Client: The target is a RidA family protein from Actinomycetota: MTERPYSLFRKIDNFVVTSGALGLDPDQYGAKLVEGGVLEQLSAALRNAEGILMEAGLTRKNVFKANMYLTSLDELTSCNELWLKFFEDPRPVRTTVAVLELPRKALVEIELWAHINTPG

The starting nanobody is: QVQLQESGGGLVQAGGSLRLSCAASGSSISNKILGWYRQAPGKEREFVAGITSSGNTDYADSVKGRFTISRDNAKNTVYLQMNSLKPEDTAVYYCAVAVNANYYDDDDDRIWYDYWGQGTQVTVSS

Computed backbone of the complex, before any changes:
């Protein structure tokens, strides 16, 4: 199967919601996670998720809600430090959960919700 | 939305060469992953070649050493140079663009492509 079974993003009225983004390495061909642990994957996943928003003409500044899916909460404090560097005030509301597993045995997956008129 | 249009297909004798082009419009390809796929009659569409935004390439084993993928970001175009063509290369060739390297769920290195061209026919006669 060569067709994605879900949309890259959906734009309904003034809202844009992304598909989940993993910490895939855009410089390697194929679906390969960046080397390292959850922090390296989170950094890449956030950049990849913003790349999806840019297809809709938006950036991280338009994000009002994020979902962060982790396979462990053990490094959540370090994830939060990285998060604070990525999102400036006002930051999106966030749901964070630990899940049994993620595709590609990823350590983190990011889903973003954005609005066209969200002030930066 | 990226729109893709292939060209350069045709009829060629075995051992010959063709160069396929795929022009993109509606958005820049410079930060995207590009690929070529092909579909022979009665078969599933199969991967031929891919190239990342940084220029790293991958090829199906059946075409390694004979086919070369390249990109010209200034012209918003991806190319497939096909040398030493064989009758087995006969297929409709599609270009594809992935906005973000997402993936199949089955621990496969394959990626989903978000936009597809209309295809161009390549026929290799013996």
């Amino acid at each position: 199967m060569t067709e994605r079974p879900y949309s890259l993003f959906r734009k309904i009225d003034n809202f844009v919601v992304t598909s989940g983004a993993l910490g895939l390495d855009p410089d390697q061909y194929g679906a390969k996670l960046v080397e390292g642990g959850v922090l390296e994957q989170l950094s890449a996943a956030l950049r990849n998720a913003e790349g999806i928003l840019m297809e809709a003409g938006l950036t991280r500044k338009n994000v009002f809600k994020a979902n962060m899916y982790l396979t462990s909460l053990d490094e959540l404090t370090s994830c939060n430090e990285l998060w604070l560097k990525f999102f400036e005030d006002p930051r999106p509301v966030r749901t964070t959960v630990a899940v049994l597993e993620l595709p590609r045995k990823a350590l983190v997956e990011i889903e973003l919700w954005a609005h066209i008129n969200t002030p930066g | 939305q990226v729109q893709l249009q292939e060209s350069g297909g045709g009829l060629v004798q075995a051992g010959g060469s063709l160069r396929l082009s795929c022009a993109a419009s509606g958005s820049s390809i410079s930060n995207k992953i590009l690929g070529w796929y092909r579909q022979a009659p009665g078969k599933e569409r199969e991967f031929v070649a891919g190239i990342t935004s940084s220029g790293n390439t991958d090829y199906a084993d059946s075409v390694k050493g004979r086919f070369t993928i390249s990109r010209d970001n200034a012209k918003n175009t991806v190319y497939l140079q096909m040398n030493s063509l064989k009758p087995e290369d006969t297929a409709v060739y599609y270009c594809a663009v992935a906005v973000n390297a997402n993936y199949y769920d089955d621990d496969d290195d394959r990626i989903w492509y978000d936009y597809w061209g209309q295809g161009t026919q390549v026929t290799v006669s013996s």

Where do they meet?

Consultant: Mainly at the target's N-terminal residues, its loop around D27 and Y29, a helix carrying E55, and R104. Numbering is sequential along each chain, with no antibody scheme. All structures and binding outcomes here are computed, not measured.

Client: What do S54E, N102T and I111E do to the nanobody?

Consultant: The variant underperforms in silico. In CDR3, T102 gains a hydrogen bond to target R4, while E111 gives up contact with target A31. In CDR2, E54 puts a negative charge beside target D27, a plausible source of repulsion.

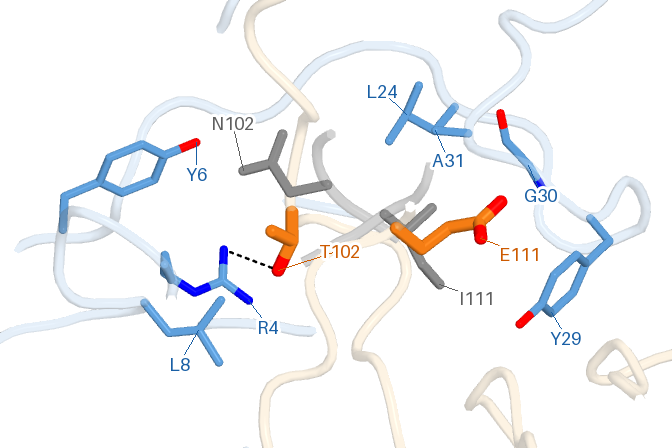
N102T and I111E near target R4, G30 and A31, with old side chains gray, new ones orange and target residues blue. Each close-up shows one of several predicted models, with close polar atoms joined by dashes; the text goes by what most predictions agree on, which may be fewer bonds.

Client: And T52V with N100D?

Consultant: Predicted affinity is about unchanged. V52 in CDR2 still rests against target D27 and Y29, though no longer Q28. D100 in CDR3 drops the hydrogen bond to target N48's backbone, so that bond looks dispensable.

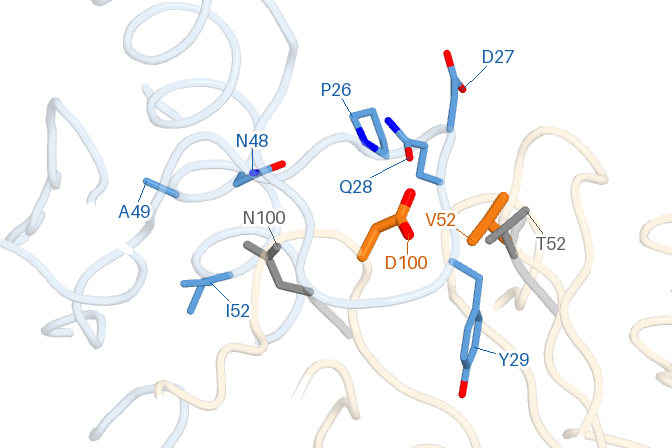
T52V and N100D near target D27, Y29 and N48.

Client: What about L34M and V99Y?

Consultant: The calculation has no real preference. Position 34 in CDR1 stays off the target. Y99 in CDR3 keeps valine's contacts with target L8 and E55 and adds a hydrogen bond to E55, but binder Y115 loses its own, perhaps an even trade.

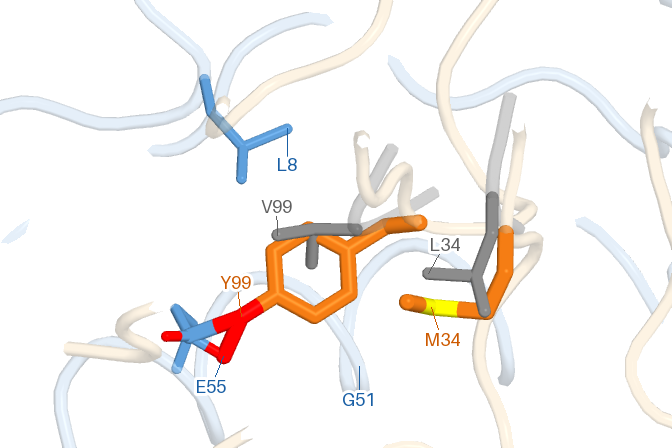
V99Y and L34M, with target L8 and E55.

Client: G50L and D114W?

Consultant: Predicted affinity decreases sharply, and no reliable complex emerges. Tryptophan cannot reproduce CDR3 D114's salt bridge to target R4, and leucine adds bulk where CDR2's glycine grazed target Y29. Either could be responsible.

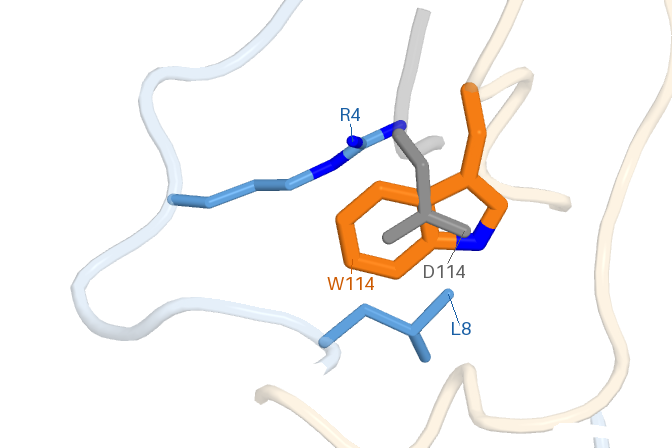
D114W near target R4 and L8.

Client: How does N102T fare with I111L?

Consultant: It performs on a par with the start in silico. T102 again bonds to target R4, and leucine preserves isoleucine's packing on target G30 and A31. This suggests the first variant suffered from one or both glutamates.

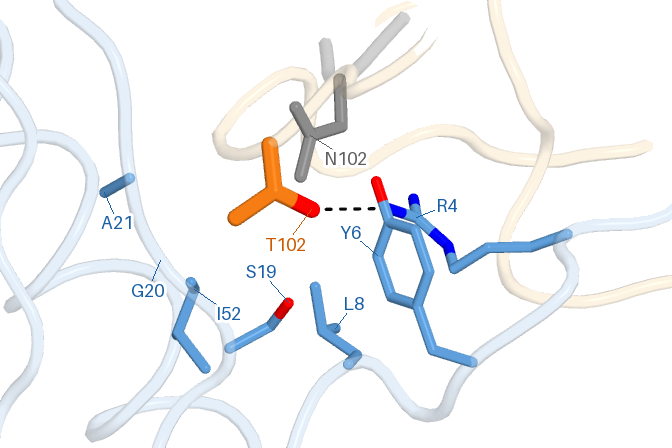
N102T near target R4, Y6 and S19.

Client: Y104W and D105E, both in CDR3?

Consultant: Little change in affinity is expected. W104 trades tyrosine's hydrogen bond to target T2's backbone for packing on target M1 and T2, plus a backbone bond to target R104. Position 105 goes from marginal contact to none that persists.

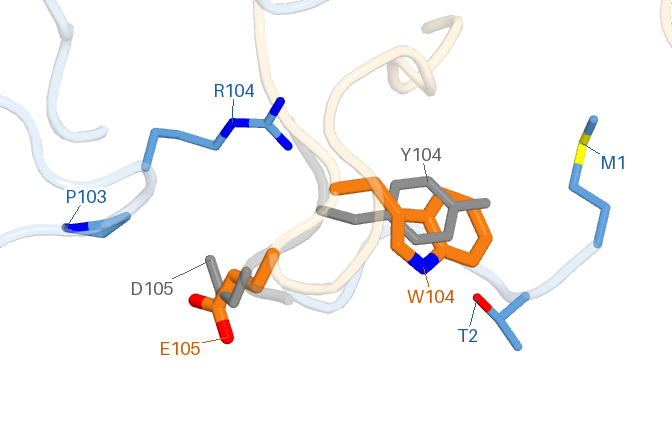
Y104W and D105E near target M1, T2 and R104.

Client: Further along that loop, D109M, W112Y and Y113K?

Consultant: These are disfavored by the calculation. M109 touches target Y29 but loses the salt bridge to target R104 and the backbone bond to target A31. The smaller Y112 covers target T2 to R4 without reaching P5, and K113 forfeits the hydrogen bond to target Y29.

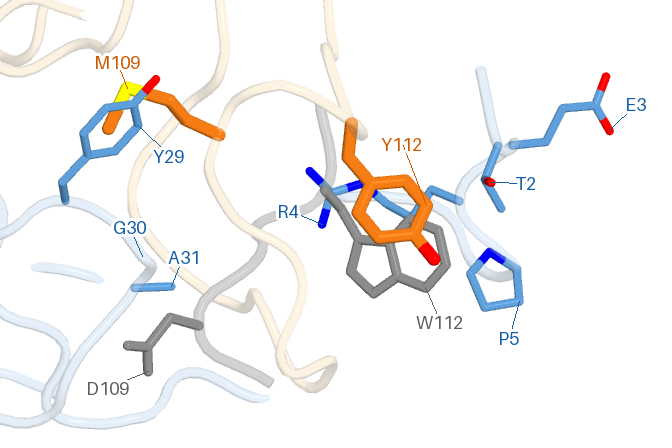
W112Y and D109M near target R4, P5 and Y29.

Client: T52S with N100P?

Consultant: This pair outperforms the start in silico and becomes the running best. S52 keeps threonine's packing and adds a hydrogen bond to target D27's backbone. P100 leaves target N48 to lie against target P26, and binder S53 now bonds to P26's backbone. Proline's rigidity may help, though the swaps' shares are unknown.

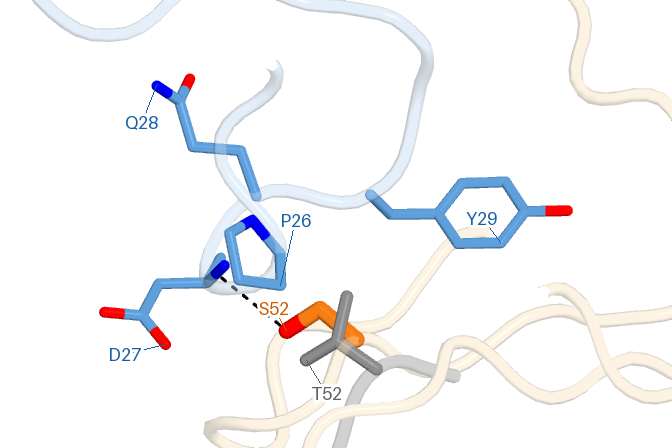
T52S beside target P26, D27, Q28 and Y29.

Client: From there, L34A and W112R?

Consultant: They are expected to reduce affinity greatly. Position 34 only brushes target Y29 either way. Tryptophan's broad ring spanned target T2 to Y6, whereas arginine touches just T2 and R4 and brings like charge toward the latter. Shrinking L34 might also unsettle the nanobody's core.

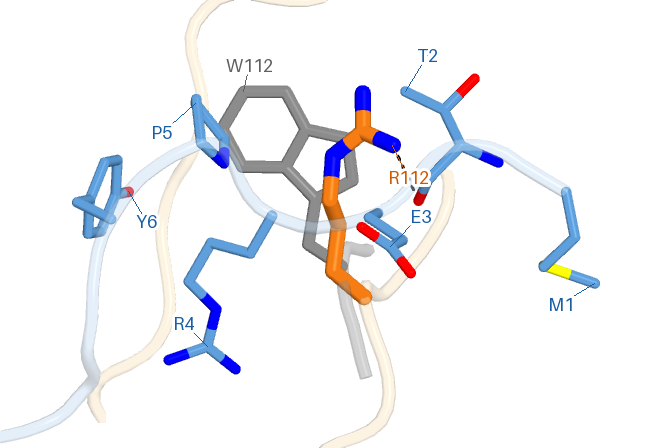
W112R along target T2 to Y6.

Client: V99L, A101G and D106E, all in CDR3?

Consultant: Predicted affinity decreases against the running best. L99 loses valine's contact with target I52. G101 loses alanine's contact there too, along with a backbone bond to target L22. Position 106 makes no lasting contact before or after.

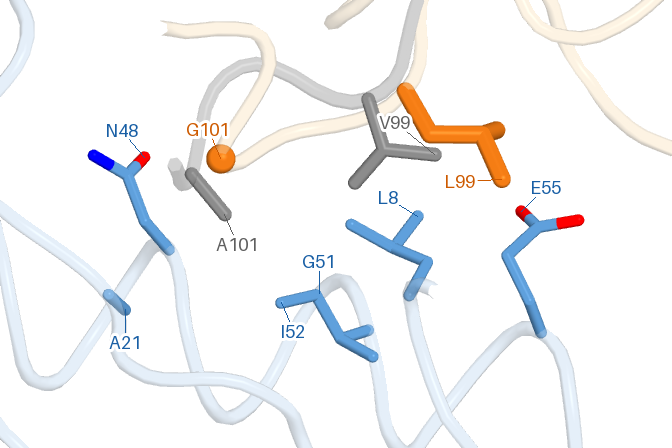
V99L and A101G near target L8, I52 and E55.

Client: D108Y, D109S and Y113F?

Consultant: The trio underperforms in silico. Y108 drops a backbone bond to target R104, S109 loses the links to target R104 and A31, and F113 lacks the hydroxyl that bonded target Y29. Polar anchors seem to matter along this stretch.

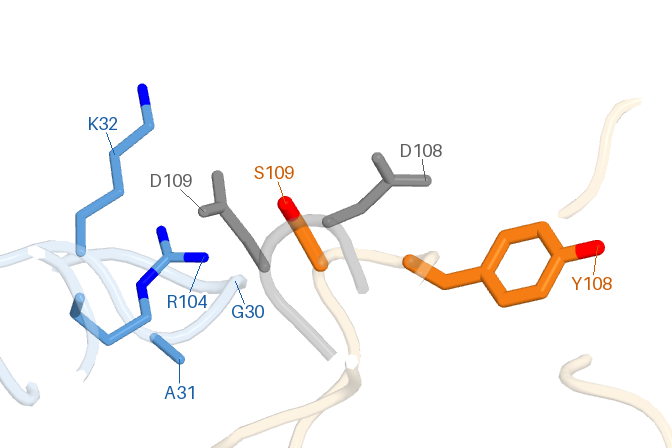
D109S and D108Y near target A31 and R104.

Client: What if A101G and D106E come with S27T?

Consultant: That is favored by the calculation and becomes the running best. T27 in CDR1 keeps serine's hydrogen bond to target E55. This time G101 retains the backbone bond to target L22, and E106 reaches target P103 and R104, despite nearby like charge on target E101. The two shared swaps apparently depend on context: V99L may have hurt earlier, or S27T may help here.

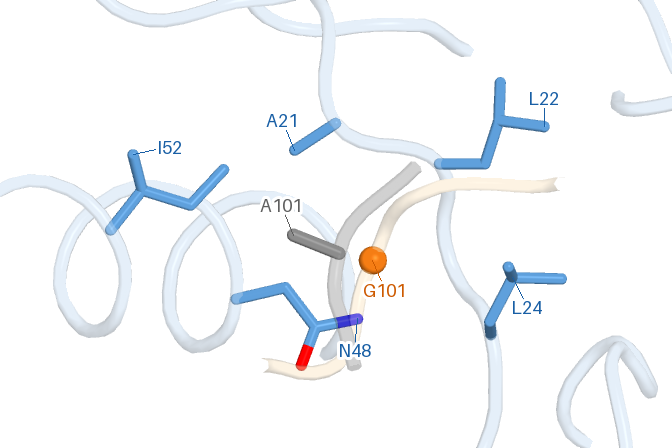
A101G near target L22 and I52.

Client: G50N and D108E?

Consultant: Expect reduced affinity relative to the running best. E108 keeps the backbone bond to target R104. N50 presses on target Y29, while binder F47 loses that contact and S52 loses its bond to target D27. As with G50L, a side chain here may crowd the site.

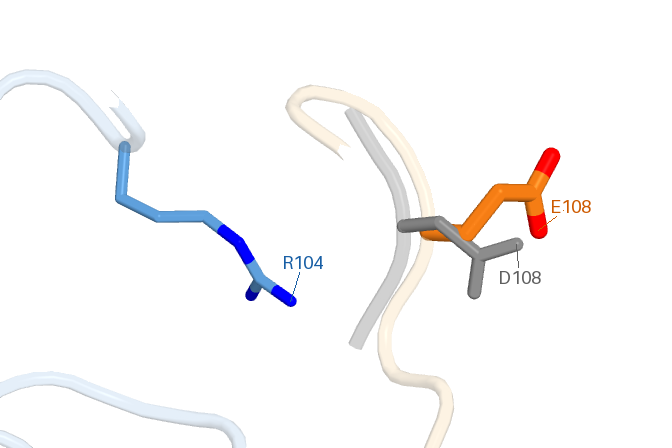
D108E beside target R104.

Client: S54G and D109T?

Consultant: The calculation disfavors them. G54 gives up serine's hydrogen bond to target D27's backbone. T109, like the methionine and serine before it, holds neither target R104 nor A31.

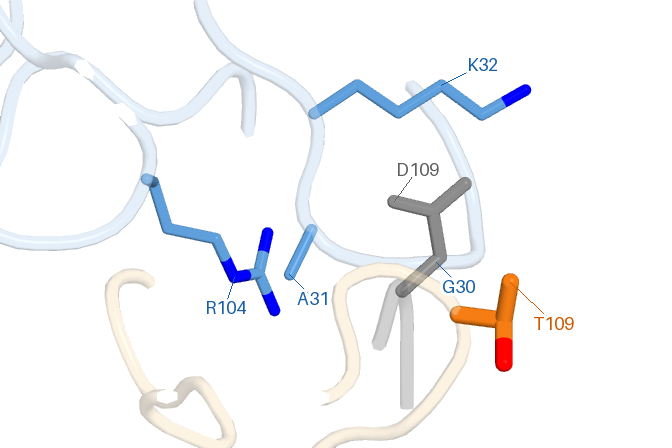
D109T near target G30, A31 and R104.

Client: G101Y, Y103L and E106R?

Consultant: This variant underperforms by a wide margin in silico. Y101 contacts target P26, N48, G51 and I52 but loses the backbone bond to target L22. L103 abandons tyrosine's packing on target L22, P103 and R104, and R106 leaves target P103 and bonds to target M1. Bulk at 101 may displace the loop.

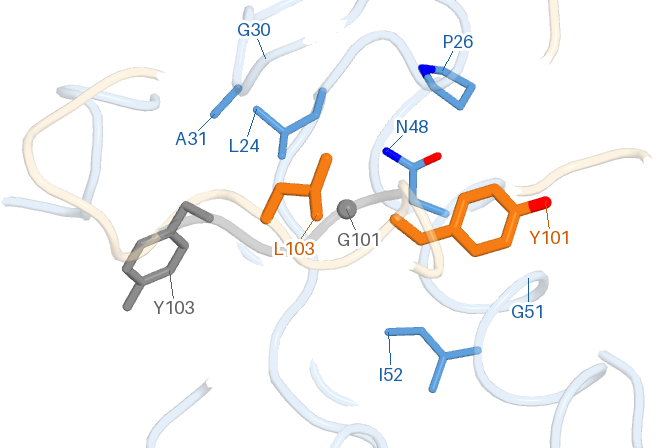
G101Y and Y103L near target L24, P26, N48 and I52.

Client: S53K and D105I?

Consultant: Predicted affinity increases, making this the running best. K53 in CDR2 keeps the packing and backbone pairing with target P26 but loses serine's other hydrogen bonds; its charge may suit the acidic loop. I105 keeps the backbone bond to target R104 and adds packing on target T2. CDR3 also rearranges: N102 gains bonds to target R4 and Y6, while Y103 leaves target L22 and P103. Neither swap can take sole credit.

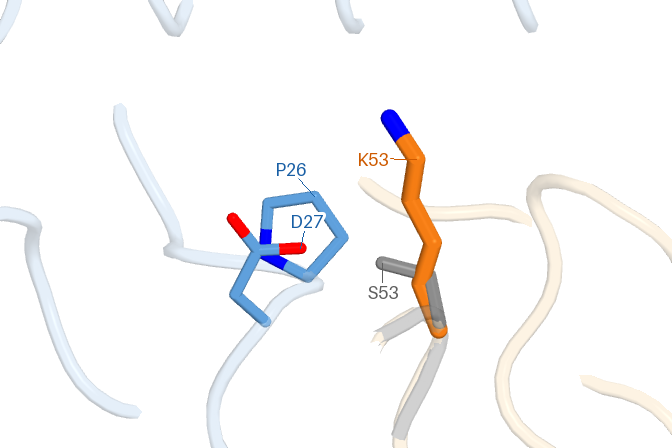
S53K beside target P26 and D27.

Client: G101E and N102G?

Consultant: They are strongly disfavored by the calculation. E101 touches target N48 and G51 and, like tyrosine, loses the bond to target L22. G102 keeps only a backbone bond to target R4, shedding asparagine's network with target R4, Y6, S19 and G20.

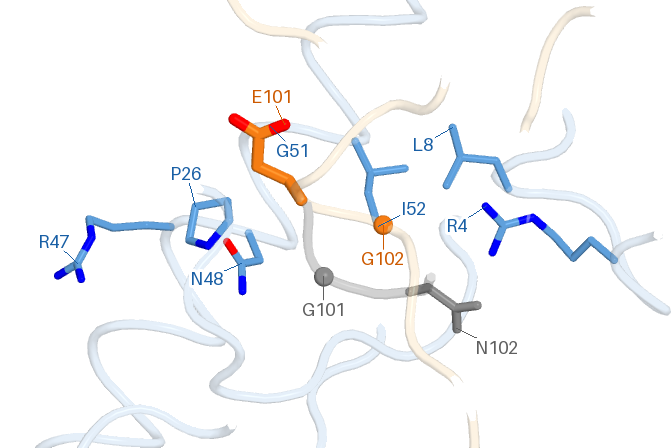
N102G and G101E near target R4, N48 and G51.

Client: Which design comes out best overall?

Consultant: The one carrying S27T, T52S, S53K, N100P, A101G, D105I and D106E. It far outperforms the start in silico, with a confidently predicted interface.

Its sequence is: QVQLQESGGGLVQAGGSLRLSCAASGTSISNKILGWYRQAPGKEREFVAGISKSGNTDYADSVKGRFTISRDNAKNTVYLQMNSLKPEDTAVYYCAVAVPGNYYIEDDDRIWYDYWGQGTQVTVSS

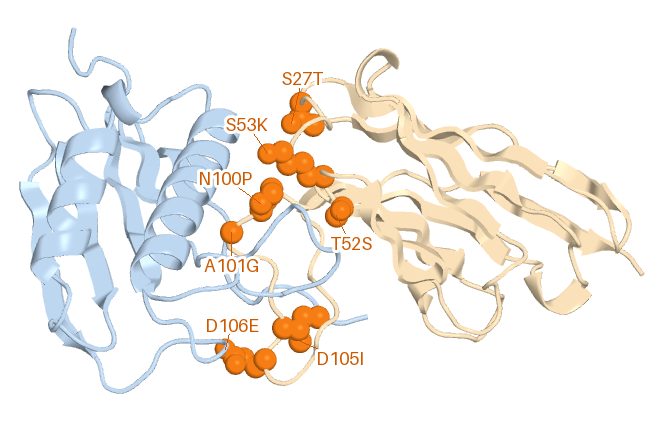
The final complex, with the target pale blue, the binder pale orange and side chains that differ from the start as orange spheres.

Client: So what does this target want from a binder?

Consultant: The predictions favor a broad aromatic, binder W112, over the target's N-terminal stretch, and acids at binder 109 and 114 to pair with target R104 and R4. Target Y29 is surrounded by binder I33, F47 and I111 and bonded by Y113's hydroxyl. Small hydroxyl residues at binder 52 and 54 suit target D27's backbone, while binder T27, K32 and Y115 hold target E55. In CDR3, the favored pattern is proline at 100, a small residue at 101, a hydrogen-bonding side chain at 102, and aromatics at 103 and 104.

Because the swaps come in groups, individual blame is an inference. Still, the predictions argue against side chains at binder 50, large ones at 101, an acid at 54 beside target D27, arginine at 112, and removing the charge at 109 or 114.